A polar, charged surface wrapped around a small greasy patch is an awkward thing to grip: a binder must bury oily side chains in the patch while answering the charges at its rim. That is the problem posed by this site on gluconokinase from *Parascaris univalens*, an enzyme of the family that phosphorylates gluconate. The binder is an antibody Fv, with a heavy and a light variable domain. Everything here, structures and outcomes alike, is computed; nothing was measured in the laboratory.

Target, gluconokinase (possibly one domain of it): ISCLCFNFAAAEMTVKCIFVMGVSGCGKTTIGKCLADKFVAHFEDADDYHSEANRAKMSRGIALNDEDRYPWLQEVANLGKYSNGRIVIACSALKKNYRQILSAPLDDNYIFVYLNVERTRQVMNNSEFMSRIKRKAS

Starting binder, heavy then light: VH: EVQLVESGGGLVQPGGSLRLSCAASGFTVSNYTMSWVRQAPGKGLEWVATISDIGGPIYYLDSVKGRFTISRDSSKNTLYLQMNSLRAEDTAVYYCAPQKPFTFDYWGQGTLVTVSS VL: DIQMTQSPSSLSASVGDRVTITCKASQNIHMFLAWYQQKPGKAPKTLIYLASKLHTGVPSRFSGSGSGTDFTLTISSLQPEDFATYFCLQHITNLLTFGQGTKVEIK

Structure prediction before any mutation:
């Protein structure tokens, strides 16, 4: 799959951290890995950084609340903060306050790439995907 | 395949100078953060210097600041370490390595620098 | 400056043994620790990154754990090819520091 798009502005190609966000199952990991390859960046999936308590809840089918998510979001923010190179992070942090937590340690050196199911399908079938991605700064 | 070949080591007197080279293939040096790591004979690993990818900063171990200069030449796909005012404690095998954000995935075989009267 | 202290400096073990090596950071480094293996005359190679993530091609008998200041590398059943020196590395800052190394020798 070629998900890469020639439409990123030159300034966006130099940011340290790209958050690829969307609901679970929207293809954020697939797109995130493609972007990491394009930008010669490291890829991480935020779901890997859940606590054991959060994993236990999710394995029992229990939805996480904000108290569960805030420590997790802080660990994910640390990936961006302490990376000494470019990084792409796939994350399901849809709320504005979650995005603020992720971006707080990065000043202006980040972008958010928001996916939904229709845009993910278009990327799978169309190399012009990146021209249609909504960008969200905190 | 990624290959890294260090060269330029040798025997030098204290106060002398050497330039180490690391010729890379299988990737573009200027697209990666690149580091020098050294290992004195029979001793552990010590990070020496890092040059960030395009437009990023350069970092040095305190004991080599002002004496060593890390640089790269994109046209030759080569990383350099200019070492001036060498001291006996600089004696080591010098490795170059591209740095992923959280690890060194590839290392060269190293080049030996011996600083001895 | 962040100091990394490994324990033990060396150990002797037999094939099949469970081996545990620890690394202690002088300050909180969260999960930003990697483990390397080095055999004599060879360059180091990556085992573990981000405290617990297994690098590509590394056998599953290797595992890493810990966060904050205390970290552990475990070899669940030592194999002949595992006799080597092991190093931890903190990468939370741009001034990288290795632990002093742990030599694992055959008993």

Residues are counted sequentially along each chain. On the target, Leu79, Tyr82, Val40 and Ile87 supply most of the greasy surface. Glu44, Asp48 and Glu75 add negative charge, Arg86 adds positive charge, and Ser83 and Asn84 form a polar loop. In the starting model, heavy Phe102 and light Phe32 sit on the greasy patch, heavy Asp53 pairs with target Arg86, and light Lys53 pairs with target Glu44 and Asp48. Each trial changes the baseline, meaning the best design so far.

## Trial 1: light Phe32

Tyrosine in place of light Phe32 is predicted to reduce affinity for the target, and by a large margin. In the baseline, this first light-loop residue lies against target Asn78, Leu79 and Tyr82; the model settles on no reliable position for the tyrosine. The likely problem is the added hydroxyl, a polar group in a largely greasy contact. The baseline stays.

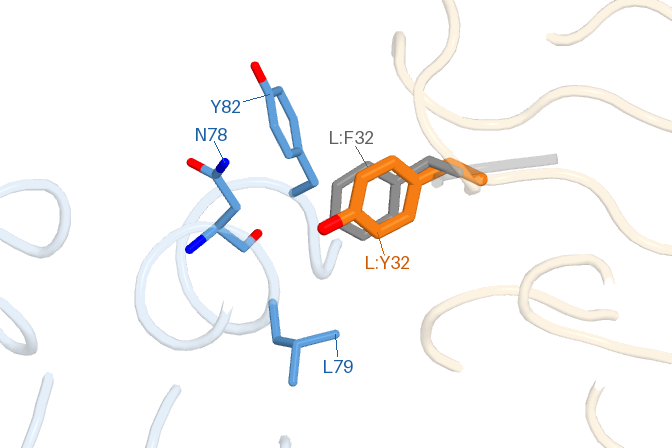
Tyrosine in place of light Phe32, near target Asn78, Leu79 and Tyr82; the old side chain is gray, the new one orange and the target's residues blue. The close-ups each come from a single predicted structure, whose polar contacts are dashed; a bond that most other predictions lack is treated as absent in the text.

## Trial 2: heavy Pro57, light Met31 and light Ala51

The effect of glutamate in place of heavy Pro57, tyrosine in place of light Met31 and serine in place of light Ala51, judged against the baseline, is predicted to be neutral. Heavy 57 and light 51 lack steady target contacts before and after. Light Met31 touches target Tyr49 and Leu79; Tyr31 keeps both, adds Glu75 and hydrogen-bonds to that residue's backbone. Why these extra contacts bring no predicted gain is unclear. The baseline stays.

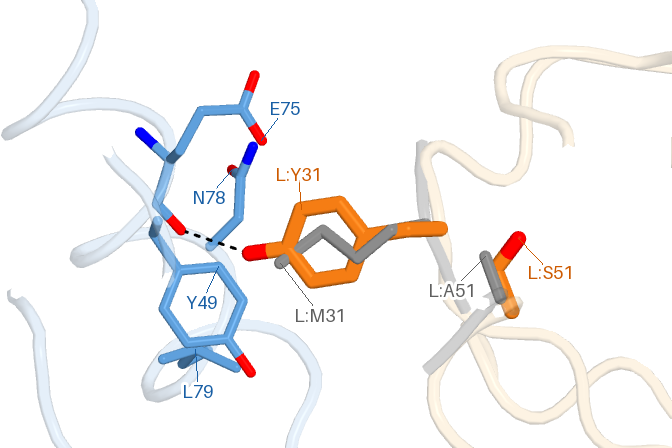
Tyrosine in place of light Met31 and serine in place of light Ala51, near target Tyr49, Glu75, Asn78 and Leu79.

## Trial 3: light Ser52

If the binder is given arginine in place of light Ser52, it will likely bind the target better. The serine, in the second light loop, has no steady contact. The arginine reaches target Asp48 and Tyr49, though only lightly. Its positive charge probably suits the acidic surface around Asp48. This design becomes the baseline.

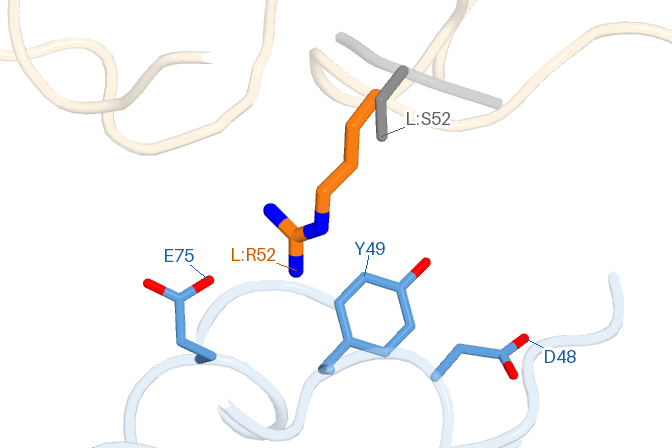
Arginine in place of light Ser52, near target Asp48, Tyr49 and Glu75.

## Trial 4: heavy Asn31, Thr33 and Ile54, and light His91

The binder is changed by four substitutions: valine in place of heavy Asn31, asparagine in place of heavy Thr33, serine in place of heavy Ile54 and leucine in place of light His91. What follows for binding is a predicted enhancement. Heavy Val31 now rests on target Val40, a match of greasy surfaces. Heavy Asn33 hydrogen-bonds to the backbone of target Asn84, which Thr33 only grazed. Light Leu91 makes slight contact with target Tyr82, while heavy Ser54 gains nothing steady. The gain belongs to the group, since no substitution is tested alone. All four enter the baseline.

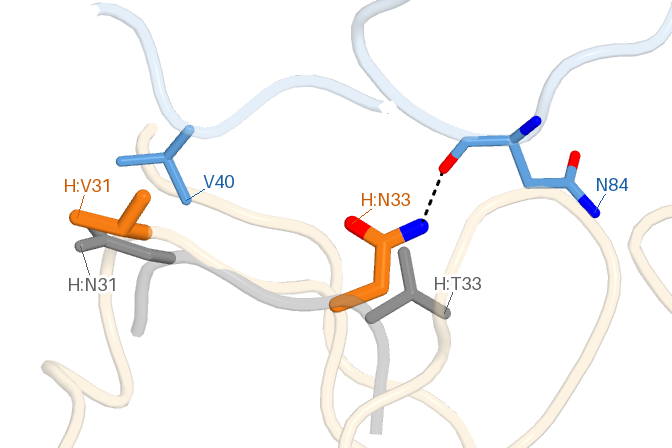
Asparagine in place of heavy Thr33 and valine in place of heavy Asn31, near target Val40 and Asn84.

## Trial 5: heavy Asn33

It is tyrosine in place of heavy Asn33 that is being evaluated, and the resulting binder is predicted to be about as tight as the baseline. The asparagine's hydrogen bond to the backbone of target Asn84 disappears; the tyrosine instead lies against Asn84 and Gly85, and heavy Pro101 also comes to touch Asn84. Broader contact may compensate for the lost hydrogen bond. The baseline stays.

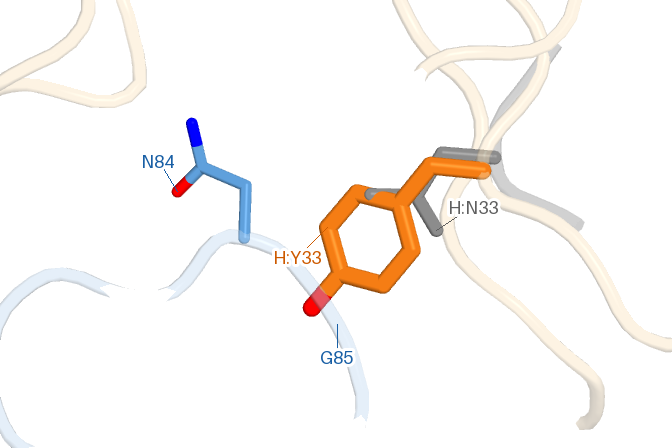
Tyrosine in place of heavy Asn33, near target Asn84 and Gly85.

## Trial 6: heavy Tyr32 and Phe102, and light Phe32 and Leu50

The variant with leucine in place of heavy Tyr32, tryptophan in place of heavy Phe102, proline in place of light Phe32 and tyrosine in place of light Leu50 is predicted to bind the target far worse. In the baseline, heavy Tyr32 touches target Val40, heavy Phe102 covers His42, Leu79, Ser83 and Ile87, and both light residues meet Leu79. None of the four replacements finds a reliable position. Changing so much of the greasy core at once probably spoils its fit, but the trial cannot say which substitution matters most. The baseline stays.

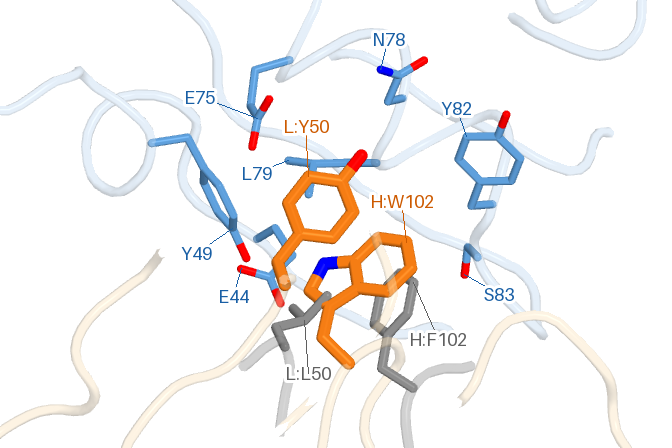
Tryptophan in place of heavy Phe102 and tyrosine in place of light Leu50, near target Glu44, Tyr49, Glu75, Asn78, Leu79, Tyr82 and Ser83.

## Trial 7: light Ile92

Tyrosine in place of light Ile92 is predicted to reduce affinity for the target, and the drop is large. Yet the isoleucine's contact with target Tyr82 survives, and the tyrosine even adds a hydrogen bond to it. The listed contacts therefore do not explain the loss. The baseline stays.

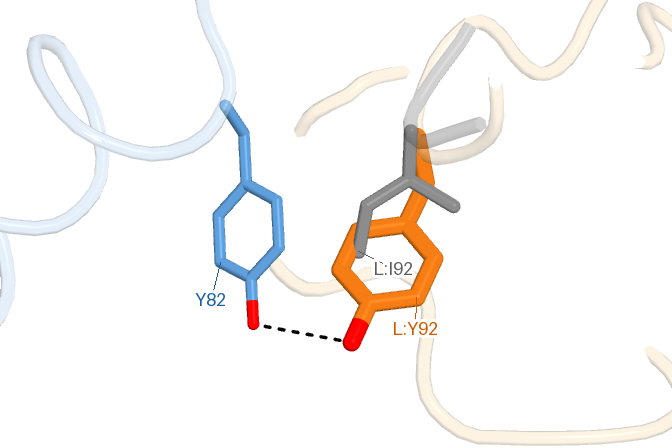
Tyrosine in place of light Ile92, near target Tyr82.

## Trial 8: heavy Phe102

The effect of threonine in place of heavy Phe102, judged against the baseline, is predicted to be a large reduction. The phenylalanine, in the third heavy loop, covers target His42, Leu79, Ser83 and Ile87; the threonine has no dependable placement. Threonine is smaller, more polar and not aromatic, so it probably cannot fill the same greasy space. The baseline stays.

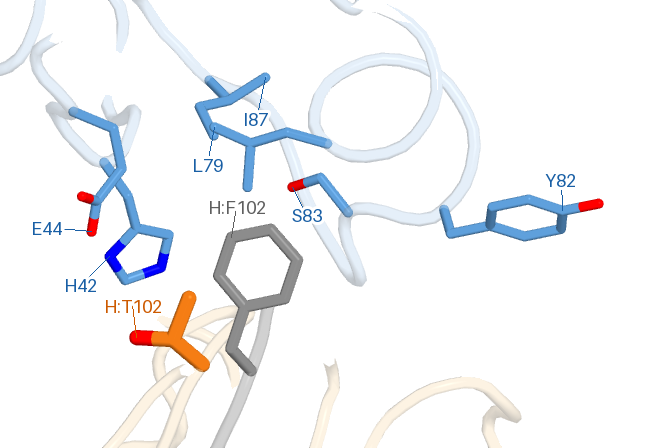
Threonine in place of heavy Phe102, near target His42, Glu44, Leu79, Tyr82, Ser83 and Ile87.

## Trial 9: light Lys53

If the binder is given histidine in place of light Lys53, it will likely bind the target much worse. The lysine forms salt bridges with target Glu44 and Asp48. The histidine only lies against Asp48 and Tyr49. Histidine is often uncharged near neutral pH, so lost charge pairing is the probable cause. The baseline stays.

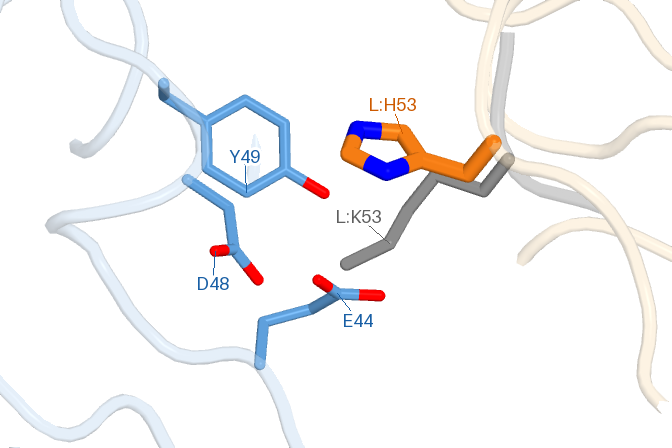
Histidine in place of light Lys53, near target Glu44, Asp48 and Tyr49.

## Trial 10: light Leu50

The binder is changed by arginine in place of light Leu50. What follows for binding is a large predicted impairment. The leucine meets target Leu79, greasy against greasy, whereas the arginine's position cannot be modelled reliably. A charged side chain is probably a poor substitute at this contact, even with acidic residues nearby. The baseline stays.

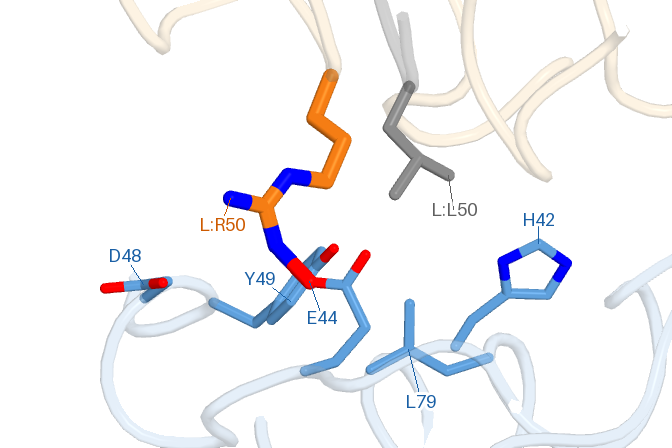
Arginine in place of light Leu50, near target His42, Glu44, Asp48, Tyr49 and Leu79.

## Trial 11: light Ile92 again

It is methionine in place of light Ile92 that is being evaluated, and the resulting binder is predicted to be about as tight as the baseline. Methionine keeps the contact with target Tyr82, and light Tyr49 newly touches target His42. One flexible, greasy side chain seems able to stand in for another here. The baseline stays.

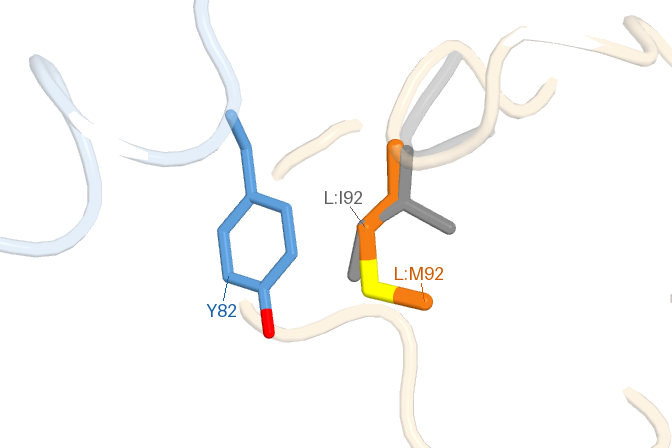
Methionine in place of light Ile92, near target Tyr82.

## Trial 12: heavy Tyr32, and light Leu50 and Ile92

The variant with phenylalanine in place of heavy Tyr32, valine in place of light Leu50 and arginine in place of light Ile92 is predicted to bind the target about as well. Heavy Phe32 still covers target Val40, and light Arg92 still lies on Tyr82. Light Val50 moves its contact from Leu79 to Tyr49. Elsewhere, heavy Gln99 hydrogen-bonds to Asn84 and light Arg52 pairs with Glu75. These gains may offset hidden costs, but the trial cannot separate them. The baseline stays.

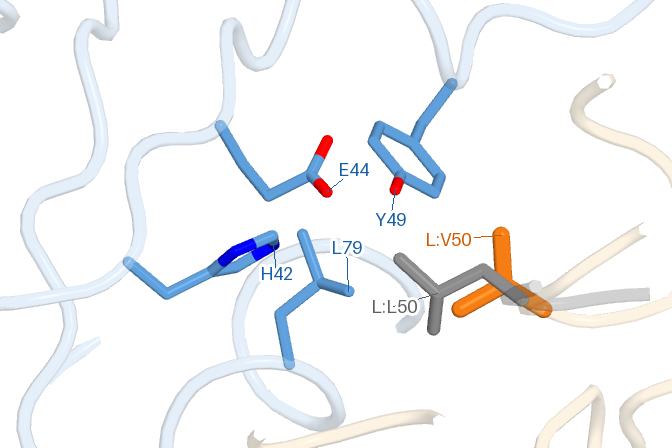
Valine in place of light Leu50, near target His42, Glu44, Tyr49 and Leu79.

## Trial 13: heavy Phe102, and light Arg52 and Lys53

Leucine in place of heavy Phe102, leucine in place of light Arg52 and arginine in place of light Lys53 are together predicted to reduce affinity for the target by a large margin. None of the three has a reliable modelled position, so the baseline's broad phenylalanine contact and its lysine salt bridges can no longer be counted on. Losing the aromatic ring may contribute, but blame cannot be divided. The baseline stays.

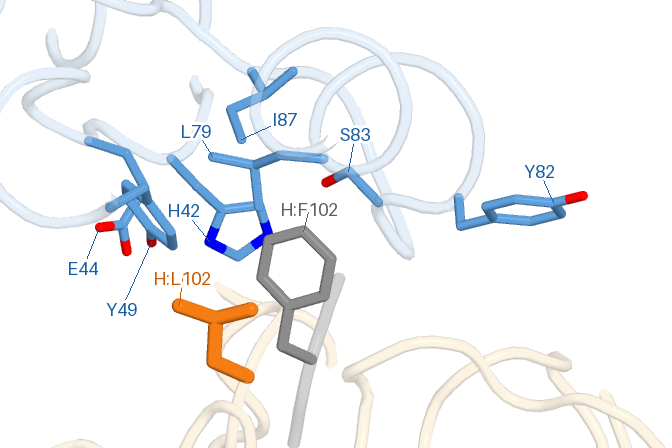
Leucine in place of heavy Phe102, near target His42, Glu44, Tyr49, Leu79, Tyr82, Ser83 and Ile87.

## Trial 14: heavy Tyr32, and light Met31 and Asn94

The effect of leucine in place of heavy Tyr32, tyrosine in place of light Met31 and lysine in place of light Asn94, judged against the baseline, is predicted to be an improvement. Heavy Leu32 keeps the contact with target Val40. Light Tyr31 holds Tyr49 and Leu79, adds Glu75 and hydrogen-bonds to its backbone. Light Lys94, where asparagine had no steady contact, hydrogen-bonds to Asn84. The added polar contacts probably help, though the credit stays shared. This design becomes the baseline.

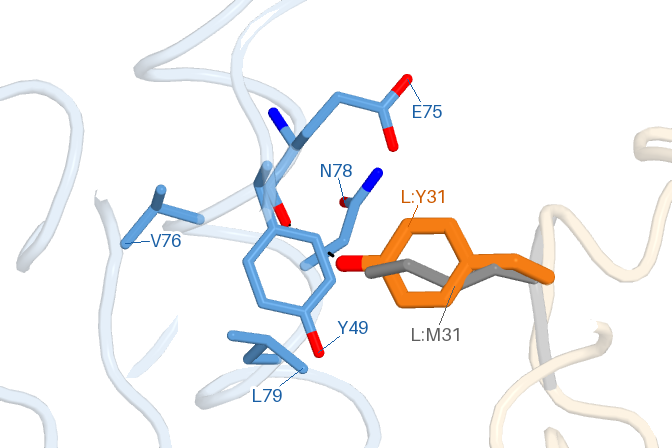
Tyrosine in place of light Met31, near target Tyr49, Glu75, Val76, Asn78 and Leu79.

## The final design

The design from Trial 14 is the overall best, predicted to bind far better than the start, with a confidently modelled interface.

Final binder, heavy then light: VH: EVQLVESGGGLVQPGGSLRLSCAASGFTVSVLNMSWVRQAPGKGLEWVATISDSGGPIYYLDSVKGRFTISRDSSKNTLYLQMNSLRAEDTAVYYCAPQKPFTFDYWGQGTLVTVSS VL: DIQMTQSPSSLSASVGDRVTITCKASQNIHYFLAWYQQKPGKAPKTLIYLARKLHTGVPSRFSGSGSGTDFTLTISSLQPEDFATYFCLQLITKLLTFGQGTKVEIK

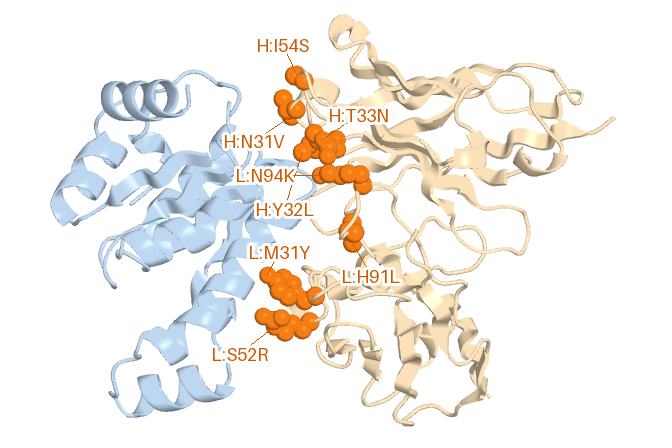
The whole final complex, with the target in pale blue, the binder in pale orange and the side chains that differ from the start as orange spheres.

## What this target wants from a binder

The predictions favor a greasy center with charged and polar contacts around it. At the center, heavy 102 and light 32 want phenylalanine: threonine at the first and tyrosine at the second are each costly alone, and every other replacement tried there sits in a failing group. Light 50 wants a modest greasy side chain. Leucine serves, valine is tolerated in company, and arginine should be avoided. Light 92 accepts isoleucine or methionine, and arginine within a neutral group, but not tyrosine, for reasons the contacts leave open.

At the acidic rim, light 53 wants lysine facing Glu44 and Asp48; histidine is a poor replacement, and arginine is unresolved because it was tried only in a failing group. Arginine at light 52 is favored on its own. Heavy Asp53, never varied, answers target Arg86.

Around Val40, greasy side chains at heavy 31 and 32 fit the better designs. Near Asn84, asparagine at heavy 33 and lysine at light 94 offer hydrogen bonds, although tyrosine at heavy 33 does about as well. Tyrosine at light 31 reaches Glu75, but its own contribution remains uncertain: it appears once in a neutral group and once in an improved one.